# Mutating a minibinder against a DUF2794 protein

The target is a DUF2794 domain-containing protein from Alphaproteobacteria. Its binding site consists of a helix and the edge of a neighboring β-sheet.

Target sequence: MLAQGESENVSQRAPQRGGATVFSRAELSKIFSIYGQFVAAGEWRDYAIDHLRDAAVFSVFRRASEMPLYRIEKRPKLAARQGAWVVVSMSGAILKRGHDLAQVLRVFDRKRLRLAD

Starting minibinder, 65 residues: MSIRGRRRLVFEDENGEVYATDPIIIDGILWQIFFIEINGKKYTVLLEIDLKNKKVEITVEEVKQ

Co-folded model of the target and the binder:
């Protein structure tokens, strides 16, 4: 069913039970900006957002029924170590990790995007 | 909690095309992205609507290449 999993019946709103990790508005704005660029370039199509206890995960797909191409993860427990942000490939390899979301998202600025044009 | 967004065609004619993601609500804010192609140029429009705080934010970016 439909897109609006934001209905009360589906309860897709971010829970405030104190246990879930969520993306902030500023974080989502940055993530959606890169998502939009890649969708417009024909590289990505669909996405999923999962707010879990120890992570918030933004997954990107060619199609929602397939394996994700990449995951952008926020893991607050790692903030004091390697950083809370990580980008993971489809194979599970960590492509970039760091403390600042904008810097970690620069992994998507590589020449690969321009070569696919 | 899991939210999924898909891109759908909204409008198309001889001048261009528009796609949009399904709108979603996170933390009381409606999020939707439009993908617009007109005369060979591509744009994205990110829409953020927050009724409680009476804010509407629209961000337009041209897609390079």
């Amino acid at each position: 069913m439909l897109a609006q999993g934001e209905s009360e019946n589906v309860s897709q709103r971010a829970p405030q039970r104190g246990g879930a990790t969520v993306f902030s508005r500023a974080e989502l704005s940055k993530i959606f900006s890169i998502y939009g660029q890649f969708v417009a370039a024909g590289e990505w199509r669909d996405y999923a957002i999962d707010h879990l206890r120890d992570a918030a995960v933004f997954s990107v797909f060619r199609r929602a029924s397939e394996m994700p191409l990449y995951r952008i993860e926020k893991r607050p427990k790692l903030a004091a170590r390697q950083g809370a942000w990580v980008v993971v490939s489809m194979s599970g390899a960590i492509l970039k990790r760091g403390h600042d979301l904008a810097q970690v998202l620069r992994v998507f600025d590589r020449k690969r995007l321009r070569l696919a044009d | 909690m899991s939210i999924r967004g898909r891109r759908r065609l909204v409008f198309e004619d001889e001048n261009g095309e528009v796609y949009a993601t399904d709108p979603i609500i996170i933390d009381g804010i409606l999020w939707q992205i439009f993908f617009i192609e007109i005369n060979g140029k591509k744009y994205t429009v990110l829409l953020e609507i927050d009724l409680k705080n009476k804010k509407v934010e629209i961000t337009v970016e041209e897609v390079k290449q």

The target's helix presents residues from Arg25 to Ala40, and its edge strand runs from Arg45 to His51. Every mutation is made in the binder, starting from the best design so far, called the baseline. All structures and changes in binding come from computation, not experiment.

## 1. Ser2Trp, Arg7Tyr, Ile26Tyr

Binder Ser2 hydrogen-bonds to target Asp50, while Arg7 and Ile26 rest against target Arg45 and Leu28. What happens when all three become aromatic?

Prediction: The mutant is far less likely to bind, by the model, and has no reliable bound arrangement. The rings may be too bulky, but none can be blamed individually.

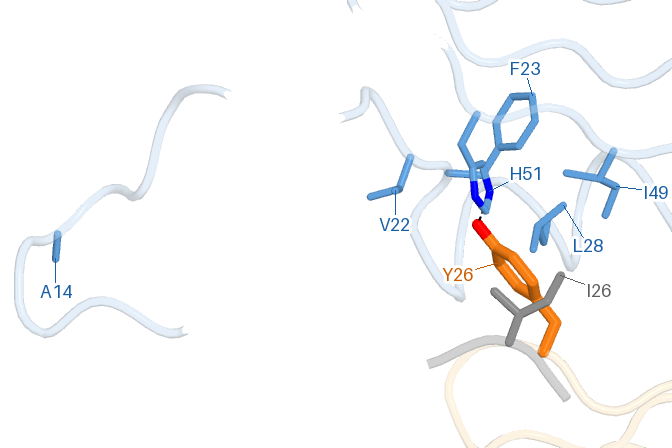
Ile26Tyr, with the old side chain gray, the new one orange and target residues, including Leu28, Ile49 and His51, blue. Only one of the repeated predictions is pictured each time, with dashes for its possible hydrogen bonds; the text follows the consensus of the predictions, so the two can differ.

## 2. Ile33Tyr, Val63Gln

Ile33, in binder strand 5, contacts target Phe32 and Tyr35, and loop residue Val63 touches target Ala40. How do larger, more polar residues fare?

Prediction: The calculation strongly disfavors the pair and cannot place the binder with confidence. Tyrosine may crowd the target's aromatic rings, though glutamine could also contribute.

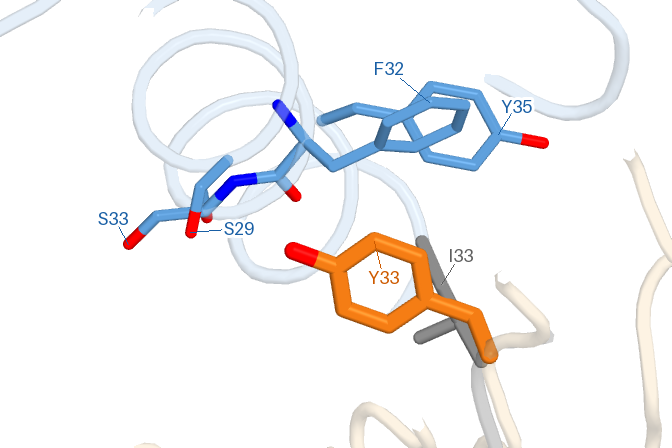
Ile33Tyr beside target Phe32 and Tyr35.

## 3. Ile3Met, Arg7Val, Asp22Thr

Binder Ile3 touches target Gln12 and pairs with the backbone of target Ile49. Arg7 meets target Arg45, and Asp22 grazes target Tyr47. What does replacing all three do?

Prediction: This is expected to be a much weaker binder. Its position on the target is uncertain, so contacts cannot explain why.

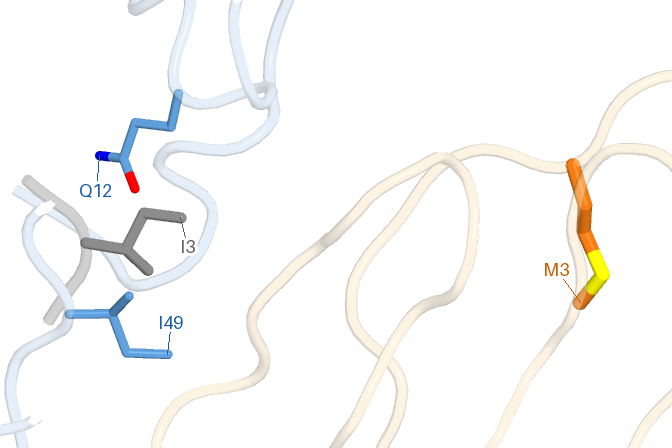
Ile3Met, laid onto the baseline's pose, near target Gln12 and Ile49.

## 4. Glu48Asp, Glu62Tyr

Glu48, in binder strand 6, forms a salt bridge with target Arg25, whereas Glu62 scarcely reaches target Gln37. Do a shorter acid and a new ring matter?

Prediction: The pair is predicted to be neutral and is not kept. Asp48 preserves the bridge and Tyr62 stays peripheral, although binder Arg7 loses its packing against target Arg45. Charge at position 48 seems to matter more than length.

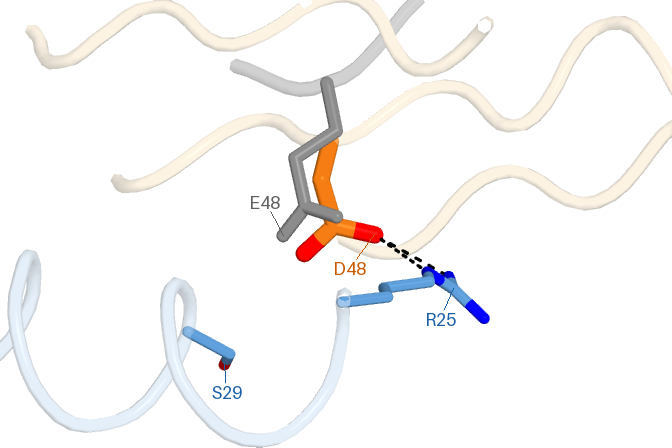
Glu48Asp beside target Arg25 and Ser29.

## 5. Glu48Tyr

What if binder Glu48, the charged partner of target Arg25, becomes tyrosine with nothing else changed?

Prediction: The mutation is predicted to impair binding severely. Tyr48 lies against target Arg25 without a salt bridge, and binder Ile29 loses contact with that arginine. Binder Thr21 gains packing against target Tyr47, but added packing apparently cannot replace the charge pair.

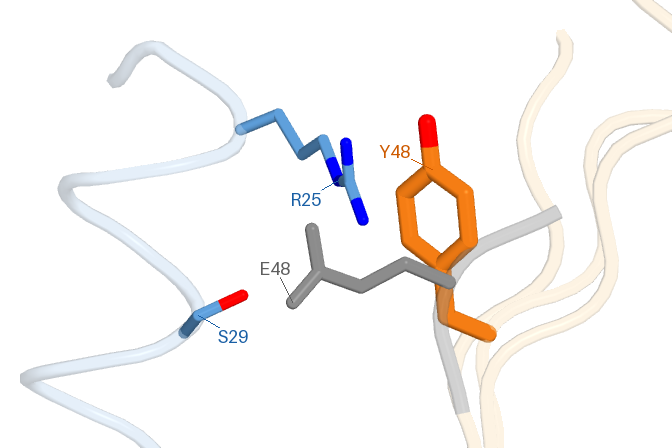
Glu48Tyr with target Arg25 and Ser29.

## 6. Ile25Arg, Glu61Tyr

Binder Ile25 brushes target Gln12 and Arg13, and Glu61, in strand 7, hydrogen-bonds to target Ser33 and Gln37. How do arginine and tyrosine compare?

Prediction: The model finds this mutant much less likely to bind. Arg25 of the binder has no lasting partner, Tyr61 merely leans on target Ser33, and binder Phe35 loses target Ala40. The missing hydrogen bonds are a plausible cause, though not an isolated one.

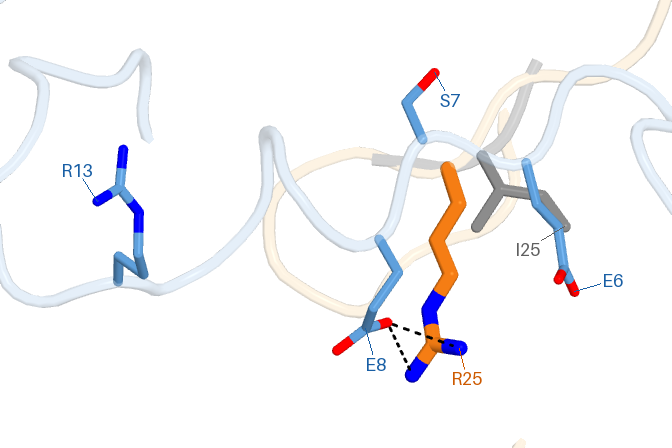
Ile25Arg near target Glu6, Glu8 and Arg13.

## 7. Thr21Ser, Leu46Ile

Binder Thr21 lightly touches target Tyr35 and Tyr47, while Leu46 sits against target Phe32. What follows from two conservative mutations?

Prediction: A weaker binder is expected. Ser21 makes no steady contact, Ile46 touches target Phe32 and Ser33, and binder Phe35 gains target Tyr35. The lost methyl at 21 or altered branching at 46 may fit the aromatic patch less well.

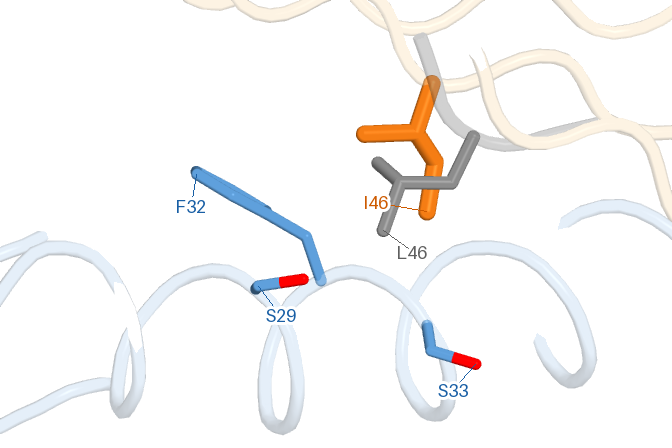
Leu46Ile beside target Ser29, Phe32 and Ser33.

## 8. Ile25Leu, Glu48Ala, Val63Glu

Binder Ile25 skims target Gln12 and Arg13, Glu48 pairs with target Arg25, and Val63 contacts target Ala40. What comes of removing one acid and adding another?

Prediction: The combination is predicted to be deleterious. Leu25 and Ala48 lack stable contacts. Glu63 reaches target Gln37 and Ala40, but binder Glu61 loses its bond to the former and Phe35 its packing against the latter. The missing salt bridge probably contributes.

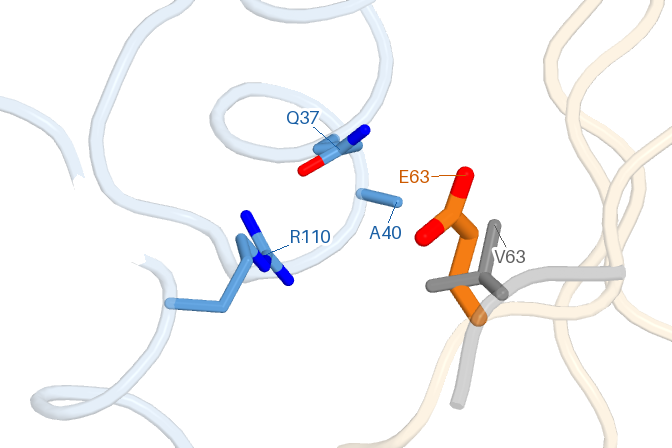
Val63Glu near target Gln37, Ala40 and Arg110.

## 9. Met1Asn, Thr21Phe

Binder Met1 makes a backbone hydrogen bond with target His51, and Thr21, in strand 3, just reaches target Tyr35 and Tyr47. What do a polar terminus and a large ring do?

Prediction: They are heavily disfavored by the calculation, which yields no trustworthy complex. Phenylalanine may overfill its space, but its effect cannot be separated from asparagine's.

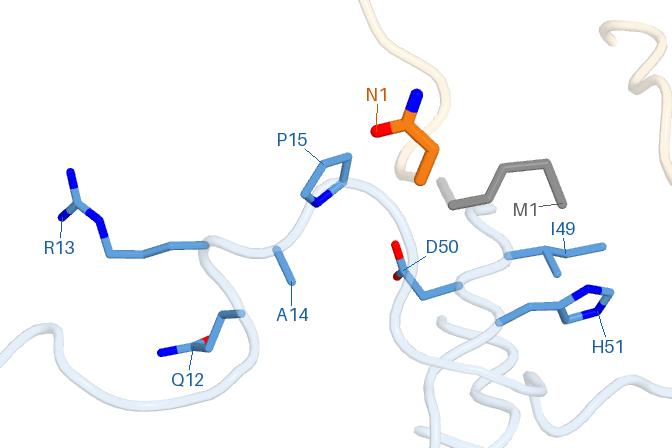
Met1Asn near target Ile49, Asp50 and His51.

## 10. Trp31Tyr, Phe35Val

The baseline is still the starting design. In its strand 5, Trp31 covers target Arg25, Leu28, Ser29 and Phe32, and Phe35 covers target Gly36, Val39 and Ala40. What if both shrink?

Prediction: The pair is predicted to improve binding and enters the baseline. Tyr31 gives up target Ser29 and Val35 target Gly36, while binder Arg7, Lys42 and Leu46 gain packing against target Val39, Ala40 and Ser29, respectively. Binder Lys55 also no longer sits near the like-charged target Arg25. Smaller side chains may let the sheet settle against the helix.

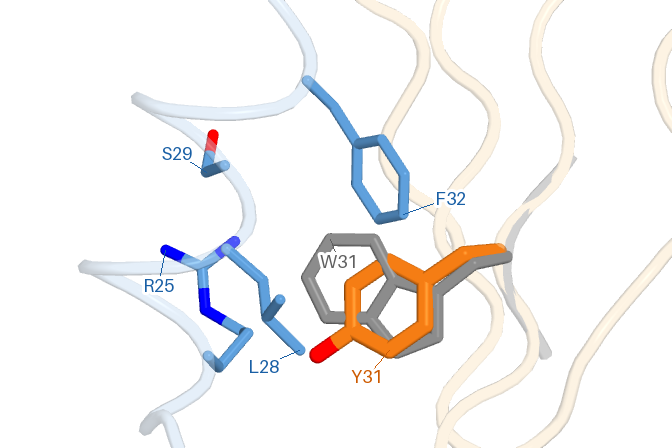
Trp31Tyr among target Arg25, Leu28, Ser29 and Phe32.

## 11. Ser2Arg

Ser2, in the binder's N-terminal loop, hydrogen-bonds to target Asp50. How does a long, positive side chain fare there?

Prediction: The mutant is expected to be a stronger binder and becomes the baseline. Arg2 forms a salt bridge with target Asp50 and lies across target Ala48, which binder Arg4 releases. Charge pairing combined with packing likely explains the gain.

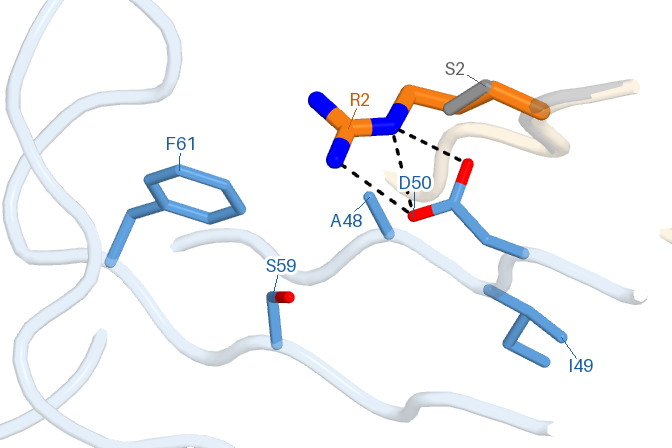
Ser2Arg beside target Ala48, Asp50 and Phe61.

## 12. Ile24Leu

Ile24, in binder strand 4, rests against target Tyr47. Does moving its branch point matter?

Prediction: The calculation disfavors leucine. It retains target Tyr47 and adds Phe32, but binder Thr21 loses its packing against that tyrosine. The new shape may disturb its neighbors.

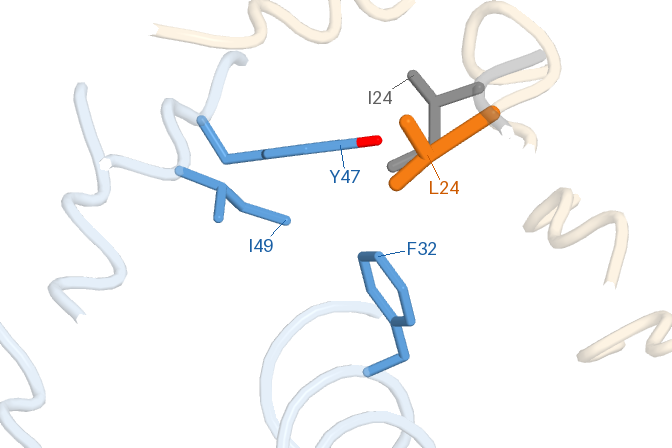
Ile24Leu among target Phe32, Tyr47 and Ile49.

## 13. Ile24Trp, Ile29Asp, Ile33Thr

Binder Ile24 touches target Tyr47, Ile29 touches target Arg25, and Ile33 meets target Phe32 and Tyr35. What happens with a large ring, an acid and a hydroxyl in their places?

Prediction: The set is predicted to be highly deleterious, and no dependable pose emerges. Crowding or polarity in the hydrophobic contact area could be responsible.

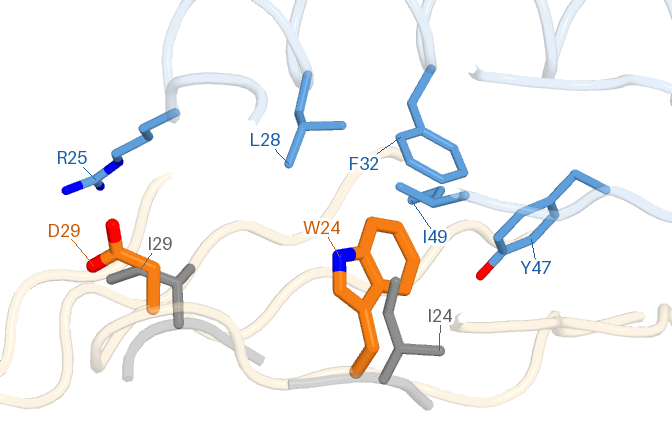
Ile24Trp and Ile29Asp near target Arg25, Phe32 and Tyr47.

## 14. Glu48Arg

Binder Glu48 now lies against target Arg25, forms a salt bridge with it and hydrogen-bonds to target Ser29. What does reversing its charge do?

Prediction: A far weaker binder is expected. Arg48 keeps the hydrogen bond but puts positive charge beside target Arg25, making repulsion the likely cause. Binder Leu46 also loses target Ser29, while Ile26 gains target Leu28.

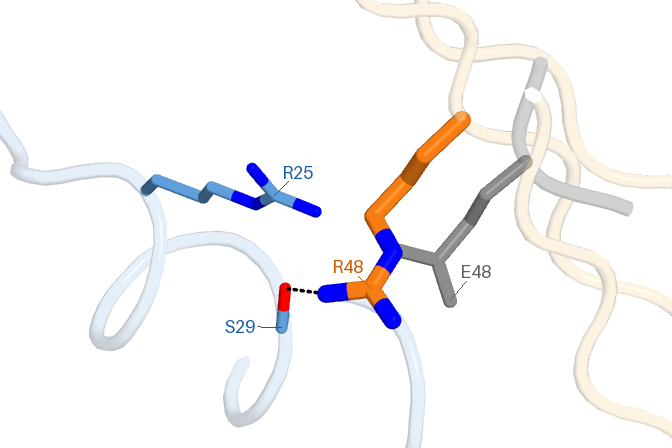
Glu48Arg next to target Arg25 and Ser29.

## 15. Ile3Leu, Tyr31Trp, Val35Phe

Binder Ile3 pairs with the backbone of target Ile49. Tyr31 now contacts target Leu28 and Phe32, and Val35 target Val39 and Ala40. What if the original aromatics return alongside Leu3?

Prediction: The mutant is about as likely to bind, by the model, so the baseline stays. Leu3 keeps the backbone bond and the rings cover more of the helix, but the packing that binder Arg7, Lys42 and Leu46 gain in mutant 10 disappears. Either Leu3 compensates, or the smaller pair's advantage depends on context.

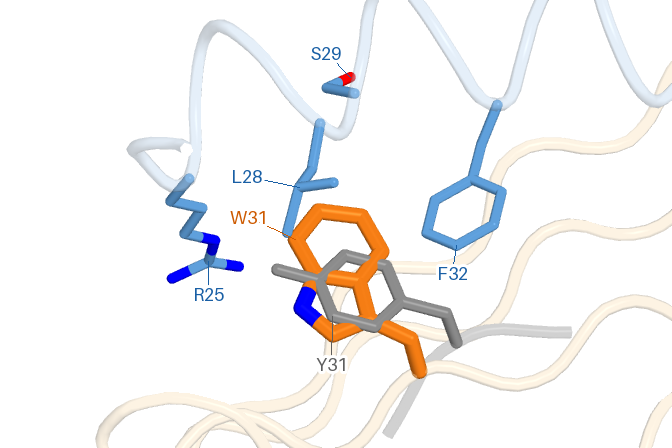
Tyr31Trp among target Arg25, Leu28, Ser29 and Phe32.

## 16. Glu57His

Glu57, in binder strand 7, has only marginal contact with target Arg25 in this baseline. How does histidine compare?

Prediction: It is predicted to be neutral and is not carried forward. His57 touches and hydrogen-bonds to target Arg25, while binder Glu48 loses its bond to target Ser29. These changes may cancel.

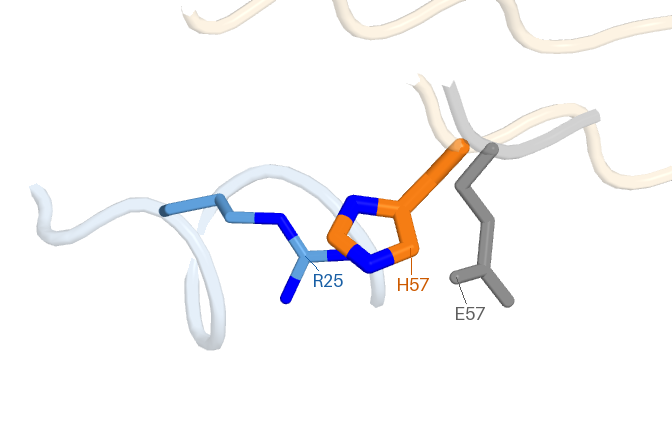
Glu57His beside target Arg25.

## 17. Met1Gln, Ile33Val, Thr44Ser

Binder Met1 now only grazes target Ile49, Asp50 and His51. Ile33 contacts target Phe32 and Tyr35, and Thr44 target Gly36. What follows from a polar terminus and two trimmed side chains?

Prediction: The calculation favors this mutant, which becomes the baseline. Gln1 remains peripheral, Val33 and Ser44 keep the same partners, and binder Val63 gains target Gln37. Reduced bulk may allow a closer fit, though no single mutation can be credited.

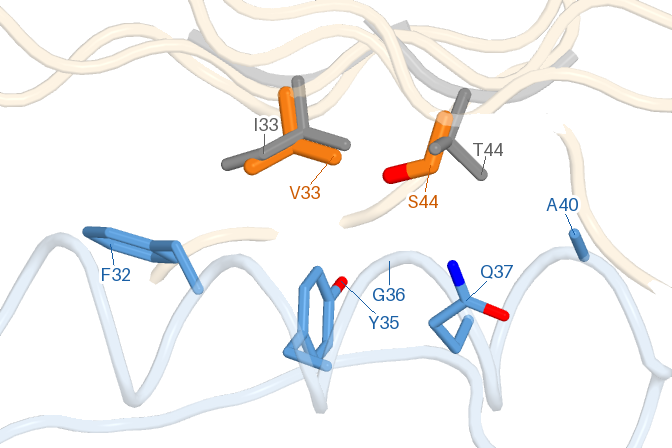
Ile33Val and Thr44Ser against target Phe32, Tyr35 and Gly36.

## The resulting design

The best design is mutant 17, carrying Met1Gln, Ser2Arg, Trp31Tyr, Ile33Val, Phe35Val and Thr44Ser. It is expected to be a much stronger binder than the starting design, and its interface is modelled with confidence.

Final sequence: QRIRGRRRLVFEDENGEVYATDPIIIDGILYQVFVIEINGKKYSVLLEIDLKNKKVEITVEEVKQ

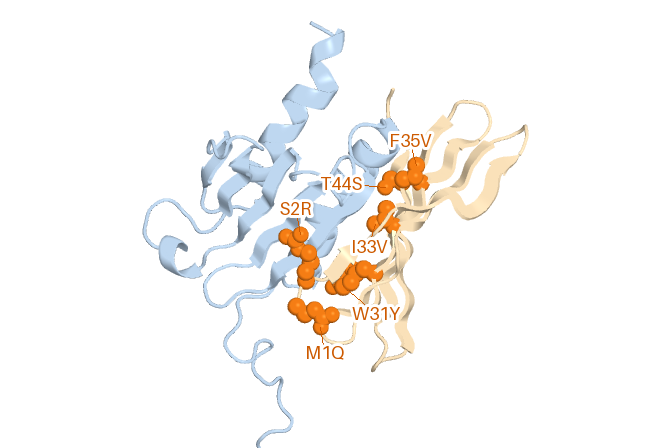
The final complex, with the target pale blue, the binder pale orange and side chains that differ from the start as orange spheres.

## What this target wants

The predictions favor complementary charges at two sites. Target Arg25 calls for an acid at binder position 48, either glutamate or apparently aspartate, and target Asp50 is well served by arginine at binder position 2.

Binder Ile3 and Gly5 pair with the target's edge strand through their backbones. Binder Thr21, Ile24, Tyr31, Val33 and Leu46 cover the aromatic patch of target Phe32, Tyr35 and Tyr47. Along the helix, the model favors compact residues at binder positions 33, 35 and 44, although that evidence comes from combined mutations. Binder Glu61 supplies hydrogen bonds to target Ser33 and Gln37, and Lys42 to the backbone of target Ala40.

The predictions argue most directly against arginine or tyrosine at binder position 48 and leucine at 24. Less directly, they discourage large rings at 21, 24, 26, 33 and 61. A new contact is no guarantee of a predicted gain, especially when a neighbor loses one.